An antibody Fv against the toxin CcdB

Our starting design is an antibody Fv modelled around the C-terminal helix and tail of CcdB, a bacterial toxin that poisons DNA gyrase.

The target is: MSQFCAYKNPNPATRTQYPYLLDIQSGLLSELRTTIVIPLTPSKMAAQISLSRLNPTFILDGESFTAMTQDLAGVDRKQLGVQAYDLTSQRADITAAVDFVLSGI

The starting design is: VH: EVKLLESGPGLVAPSESLSITCTISGFKLSDIKVSWIRQPPGKGLEWLGVIHKEDETEFNSLFKSRLSITRDNSKSQVFLEMDSLQTDDTAMYYCAKTERKPFQIYWGQGTSVTVSS VL: EIVMTQSPKFMSTSIGDRVNITCKATQNEFPYFTWYQQKPGQSPQALIFLKVVRHTGVPARFTGSGSGTDFTLTINNVKSEDLADYFCLQISIETRTFGSGTKLEIK

The predicted pose of the binder on its target:
Amino acid sequence: MSQFCAYKNPNPATRTQYPYLLDIQSGLLSELRTTIVIPLTPSKMAAQISLSRLNPTFILDGESFTAMTQDLAGVDRKQLGVQAYDLTSQRADITAAVDFVLSGI
Amino acid sequence: EVKLLESGPGLVAPSESLSITCTISGFKLSDIKVSWIRQPPGKGLEWLGVIHKEDETEFNSLFKSRLSITRDNSKSQVFLEMDSLQTDDTAMYYCAKTERKPFQIYWGQGTSVTVSS
Amino acid sequence: EIVMTQSPKFMSTSIGDRVNITCKATQNEFPYFTWYQQKPGQSPQALIFLKVVRHTGVPARFTGSGSGTDFTLTINNVKSEDLADYFCLQISIETRTFGSGTKLEIK
């Protein structure tokens, strides 16, 4: 199961800004044949006024990354690179961010 | 089945405090966040605040100095407290819970609060 | 402080028409909006999140658009079941702000 795994972004046009794509598919938009990803950006590149619940951070091999939950997108699974990190232990923070974006309340 | 039920005083005198209880059934309260929203008569919705799973709270900045949200997980209850009520605090008060699978927002029926002498 | 101004306040339309409802914010810390629908006698439910993404089960004739402080909900090919109040919602660091609302009536 690939849910809550971060994949390398193979797209040369976007991978400097978004090195990893976090797969969140499981029941959120379950009718899609693609997956839903949240792009991860280096935290030093993230907007200064981030909401901590909307934009959780993760330490990946010593570097901090911010989940840009507001930029989630559907992608074909073929557009994902290799699986680089398993963030399942962080699922509570990821799920809270998704819940925040779905309703706003 | 998830159900939310608000219970409040109905009538409150100006300058007094309001306490509303949201009772939740069909889900474990410790696993969810609960939001409070009100609707004054003939007006739109006003977001009041939220209590998260970890007991962290967020409040609408316009009301923050007057609001408190707490919970008792053993009773499956969330409490909204508001101080120094005035007549423009007259509204229907709702608690709400978001569900992911499938996505929907469960709302209570609301409880009417009138602030009047 | 963010104020959400929604227009029109009221709209009367015919089945099959195209309707635009706009929401303007005084400032925008996050450019993402949720659109809510409240049918008569029912609780509000989210239609569109992140300004453009439809929730599951929302017909394709509902679309969201906009950027900055100006956002639009478009209803193409209006149907009788679209009779409702429509609200935008914006998230800021300090609060969540609902728009003033639009009542859509069907002739």

Numbering runs sequentially along each chain. Binder residues carry VH or VL, and all others are the target's. The target's last residue, Ile105, sits against VH Ser35 and VH Trp47. Along the helix, VH Arg100 pairs with Asp99, while VH Phe103 and VL His55 meet Leu102. To the sides, CDR-H2 engages Arg53, and VL reaches the loops bearing Leu54 and Gln70.

Structures and outcomes here are all computed, with each edit's effect inferred from a predicted interface and never measured. We compare each variant with the baseline, the best design so far.

We begin with VH F103L and VL E29V. The phenylalanine lies against Leu102 and Ser103, and the glutamate has no stable contact. Predicted affinity falls. No reliable pose emerges; leucine may cover the helix end less fully than a ring, though either edit could be responsible.

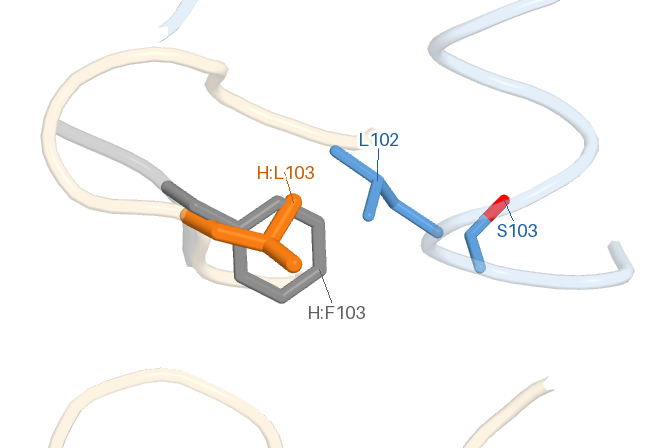
VH F103L beside Leu102 and Ser103, with the old side chain in gray, the new in orange and target residues in blue. Throughout, dashed lines are the polar contacts of just the one model drawn; the discussion ignores those that don't recur across predictions.

Next come VH A96G, at an alanine that grazes Ile105, and VL F30Y, at a ring resting on Leu51 and Leu54. This variant ranks lower. Its placement is uncertain, but glycine could loosen the base of CDR-H3, or a hydroxyl could sit poorly among leucines.

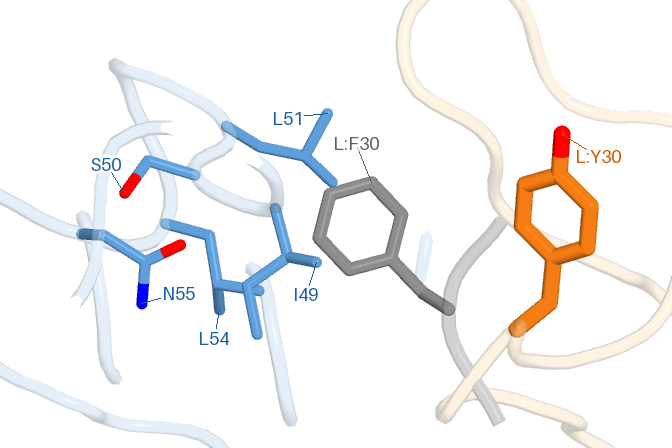
VL F30Y with the target's Ile49, Ser50, Leu51, Leu54 and Asn55.

Now take VL V53R, I91G and I93T. The valine makes no lasting contact, VL Ile91 touches Phe100 and Gly104, and VL Ile93 touches Ile49 and Leu51. Predicted affinity rises, and all three edits enter the baseline. The arginine hydrogen-bonds to the backbone of Leu72, while the smaller residues largely withdraw and VL Tyr32 reaches Gly104. Added reach, a less crowded CDR-L3, or both may explain the gain.

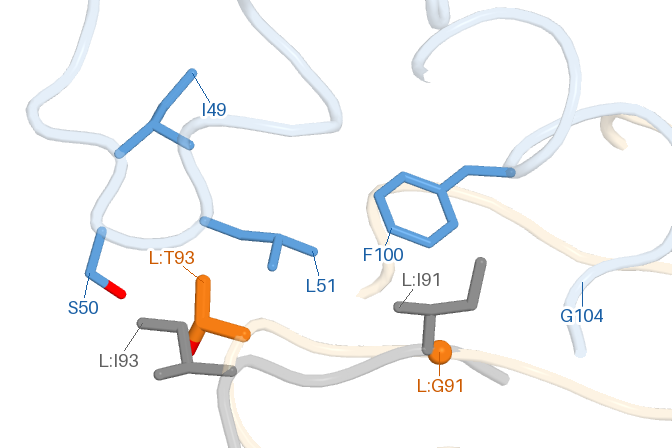
VL I93T and I91G near Ile49, Ser50, Leu51, Phe100 and Gly104.

The next variant combines VH H52F, E58F and F103L. The histidine contacts Arg53 and Phe100, the glutamate brushes Phe100, and the phenylalanine covers Leu102 and Ser103. It ranks far lower. There is no dependable pose to inspect, but F103L has now appeared in both this loss and an earlier one, which makes it a suspect.

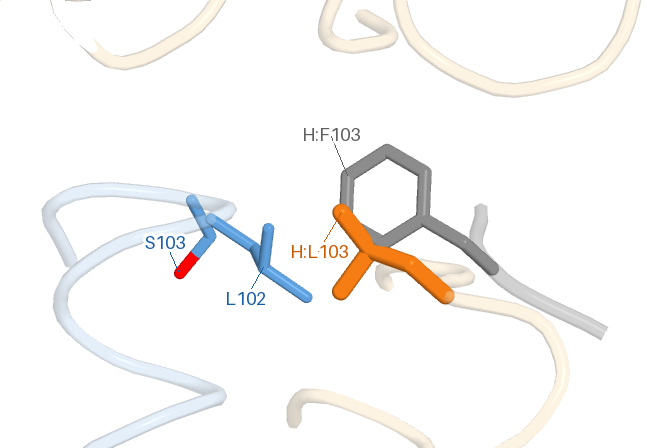
VH F103L next to Leu102 and Ser103.

VH K33Q and K53F replace lysines that only skim the target, the first at Asp99, Phe100 and Ile105, the second at Ala92. Up goes the predicted affinity, and we keep both. The glutamine hydrogen-bonds to Asp99, and the phenylalanine lies against Arg91 and Ala92. Together they plausibly turn glancing contacts into a closer fit along the helix.

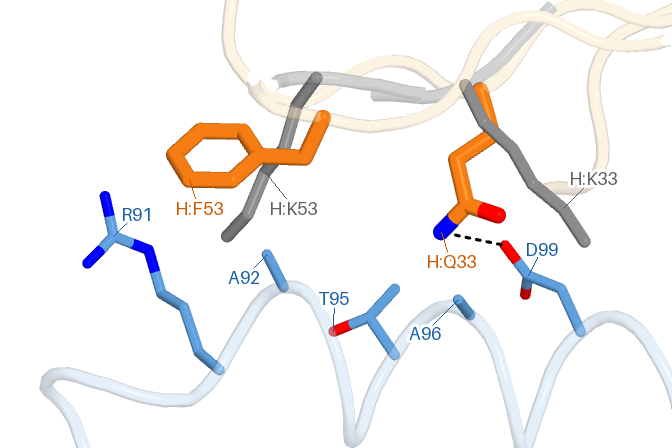
VH K33Q and K53F with Arg91, Ala92, Thr95, Ala96 and Asp99, the old binder superposed on the new pose.

VL S92A removes the hydroxyl from a serine at the fringe of Phe100. The ranking holds level, so the baseline stays. Alanine is just as peripheral, suggesting that the hydroxyl contributes little.

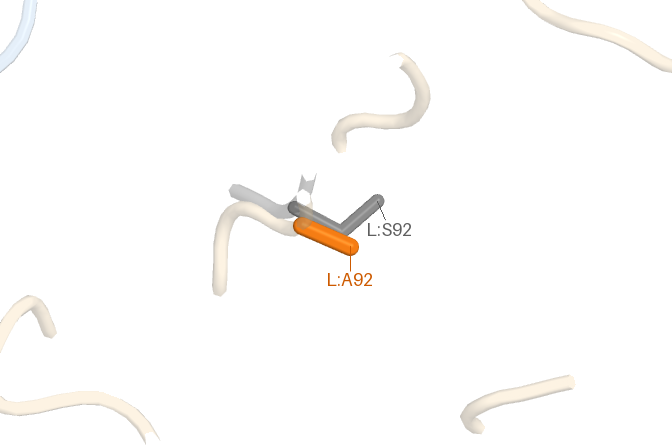
VL S92A, with no target residue near enough to draw.

Consider VL Y32F with VL H55I. The tyrosine touches Leu54 and Gln70, and the histidine rests on Leu102 and hydrogen-bonds to its backbone. Predicted affinity falls sharply. The phenylalanine finds Leu54, Phe100 and Val101, but the isoleucine loses touch with the target, and VL Phe49 and VL Leu50 shed contacts too. Isoleucine cannot replace the histidine's hydrogen bond, a likely part of the cost.

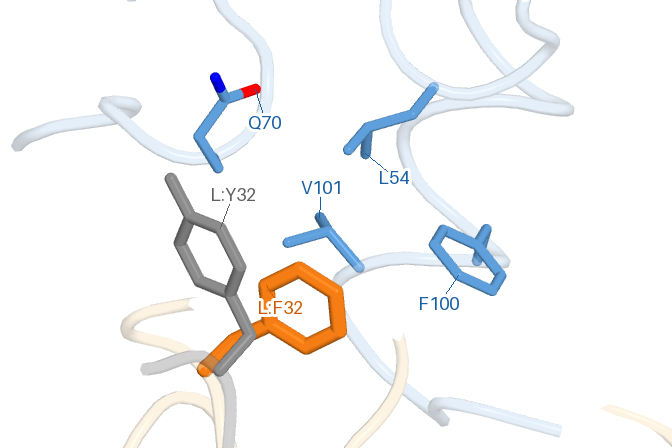
VL Y32F among Leu54, Gln70, Phe100 and Val101, the old binder superposed on the new pose.

VL L50D and R96M alter a leucine lying on Gln70 and Val101 and an arginine lying on Phe100. The variant ranks much lower, without a trustworthy pose. Burying aspartate against valine would be costly, and methionine lacks the guanidinium that can pair with an aromatic ring; we cannot separate these effects.

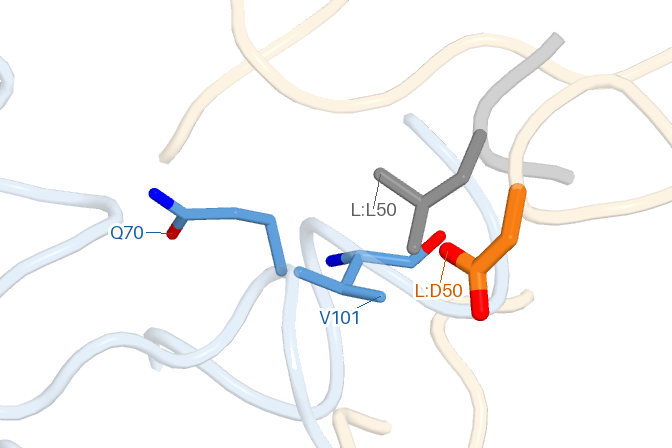
VL L50D by Gln70 and Val101, the variant superposed on the earlier design's pose.

With VH F103Y and VL R96I, we change the ring over Leu102 and Ser103 and the arginine against Phe100. Predicted affinity falls steeply. The model cannot settle on a pose, so we can only guess that the hydroxyl is unwelcome or that short, branched isoleucine stands in poorly for arginine.

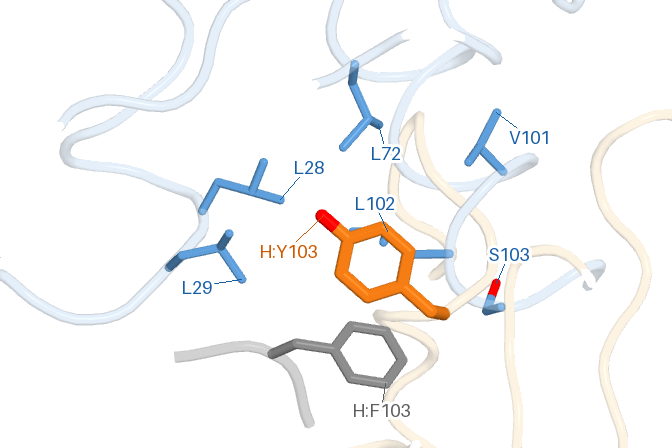
VH F103Y with Leu28, Leu29, Leu72, Val101, Leu102 and Ser103, the variant superposed on the earlier design's pose.

VH E58F and VL H55I follow. The glutamate now forms a salt bridge with Arg53, and the histidine holds the Leu102 backbone. This pair ranks far below the baseline, with no clear docking. Both side chains lose their polar groups, although H55I is the edit shared with another large loss.

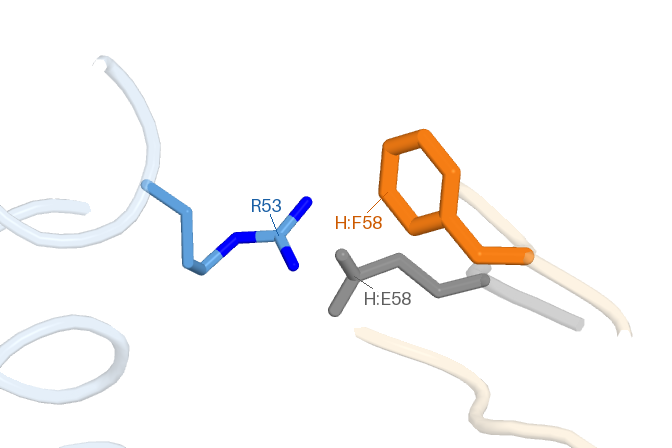
VH E58F beside Arg53, the variant superposed on the earlier design's pose.

VH R100K stands alone, replacing an arginine that touches Thr95 and pairs with Asp99. Predicted affinity is essentially unchanged, and arginine stays. Lysine keeps the salt bridge and leans on Val98, so either positive side chain seems to serve.

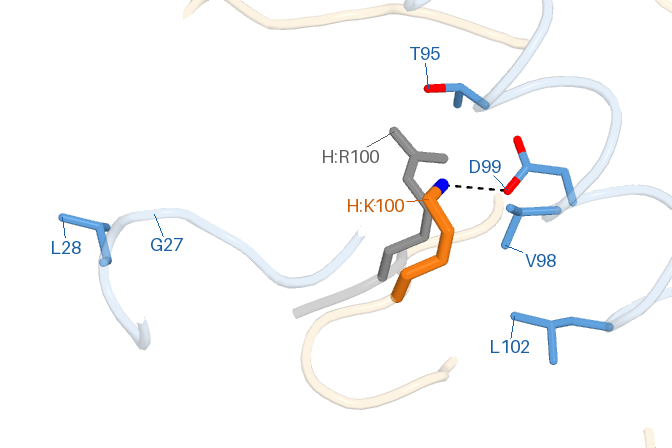
VH R100K with Gly27, Leu28, Thr95, Val98, Asp99 and Leu102.

VH H52F and F53H swap neighbouring rings, the histidine currently on Ala96 and the phenylalanine on Arg91 and Ala92. The swap ranks higher and becomes the baseline. VH Phe52 touches Arg53 as well as Ala96, while VH His53 keeps Ala92 and hydrogen-bonds to Asp93. Each ring seems better matched to its surroundings, and H52F evidently need not be harmful, despite its earlier company.

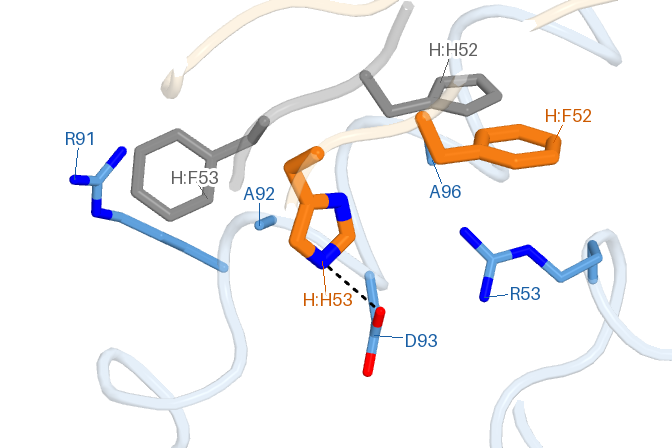
VH F53H and H52F with Arg53, Arg91, Ala92, Asp93 and Ala96.

Then comes VH E58W, at a glutamate that here rests on Arg53 without a salt bridge. Predicted affinity rises, and the tryptophan is carried forward. It spans Leu51, Arg53 and Phe100, while salt bridges appear from VH Glu54 to Arg53 and from VH Asp31 to Arg91. This edit earns the credit alone, probably because a broad ring suits a patch combining hydrophobic residues with arginine.

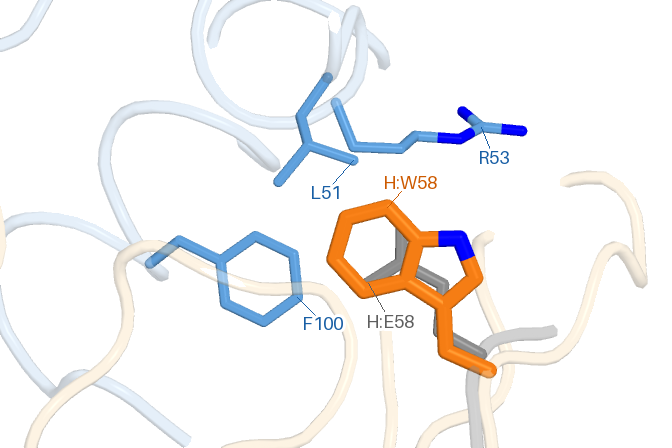
VH E58W against Leu51, Arg53 and Phe100.

VH I32H changes a residue with no persistent target contact. The variant ranks about level and is set aside. Histidine also stays clear of the target, and although the salt bridge from VH Asp31 to Arg91 disappears, that seems to matter little.

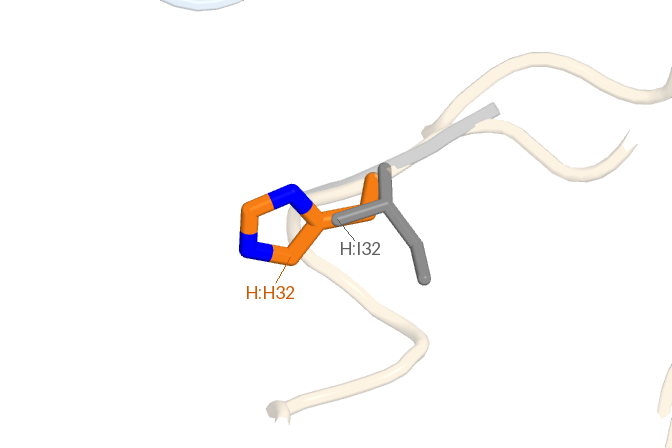
VH I32H, with no target residue within drawing range.

In CDR-L3 we have VL G91P and R96D. The glycine just reaches Leu54, and the arginine lies on Phe100 and hydrogen-bonds to the Gly104 backbone. The fall in predicted affinity is large, and no convincing pose remains. Proline may distort the loop, and aspartate would put negative charge near the target's terminal carboxylate.

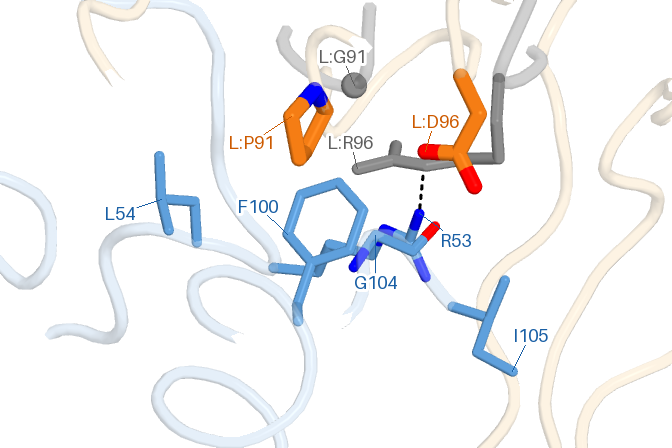
VL R96D and G91P with Arg53, Leu54, Phe100, Gly104 and Ile105.

VH R100S and F103R edit the arginine that spans Thr95, Val98 and Asp99 and the ring on Leu102 and Ser103. The result ranks lower. Serine offers Asp99 only a backbone hydrogen bond, and the new arginine touches Leu102 but not Ser103. Losing the salt bridge, the aromatic cover, or both is the likely cause.

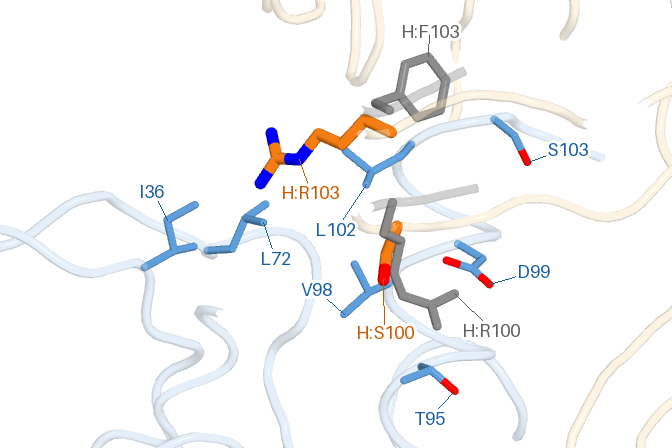
VH R100S and F103R with Ile36, Leu72, Thr95, Val98, Asp99, Leu102 and Ser103.

VH E99D shortens a side chain with no regular contact, and VL Y32L replaces a tyrosine that touches Leu54, Gln70 and Val101 and hydrogen-bonds to Asn55 and Gln70. Predicted affinity stays about the same, as does the baseline. The aspartate remains away from the target, while leucine nestles against Leu54, Phe100 and Val101. Hydrophobic packing apparently compensates for the hydrogen bonds, which points further toward H55I in the earlier pairing with Y32F.

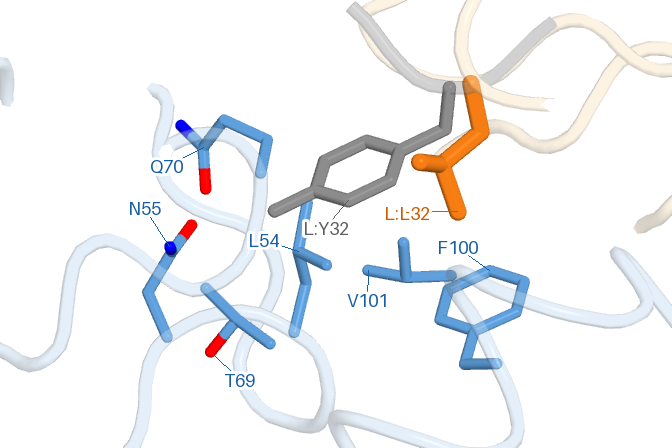
VL Y32L among Leu54, Asn55, Thr69, Gln70, Phe100 and Val101.

The best design is therefore the baseline reached with VH E58W. It carries VH K33Q, H52F, K53H and E58W, with VL V53R, I91G and I93T, and ranks far above the start, though its predicted interface is only moderately confident.

Its sequence is: VH: EVKLLESGPGLVAPSESLSITCTISGFKLSDIQVSWIRQPPGKGLEWLGVIFHEDETWFNSLFKSRLSITRDNSKSQVFLEMDSLQTDDTAMYYCAKTERKPFQIYWGQGTSVTVSS VL: EIVMTQSPKFMSTSIGDRVNITCKATQNEFPYFTWYQQKPGQSPQALIFLKVRRHTGVPARFTGSGSGTDFTLTINNVKSEDLADYFCLQGSTETRTFGSGTKLEIK

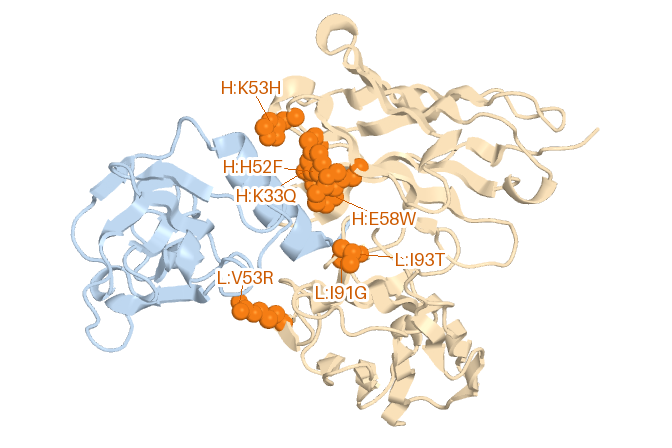
The final complex, with the target pale blue, the binder pale orange and side chains that differ from the start as orange spheres.

So what does this target want? The predictions favor enclosing the tail and satisfying its exposed backbone: VH Ser35 and VH Trp47 at Ile105, VL Arg96 at Gly104, VL Tyr36 at Ser103 and VL His55 at Leu102. Along the helix, they favor phenylalanine at VH 103 over Leu102, a positive charge at VH 100 for Asp99, and histidine at VH 53 for Asp93. The patch around Arg53 and Phe100 suits aromatic residues at VH 52 and especially VH 58, with acidic neighbours. The best design also pairs a compact CDR-L3 with an arginine at VL 53 reaching the Leu72 backbone, while VL 32 accepts tyrosine or leucine.

The predictions argue against replacing VH Phe103, VL His55 or VL Arg96, and against putting an acid at VL 50 beside Val101. Those warnings all come from combined edits, so treat each as a strong hint that has yet to be isolated.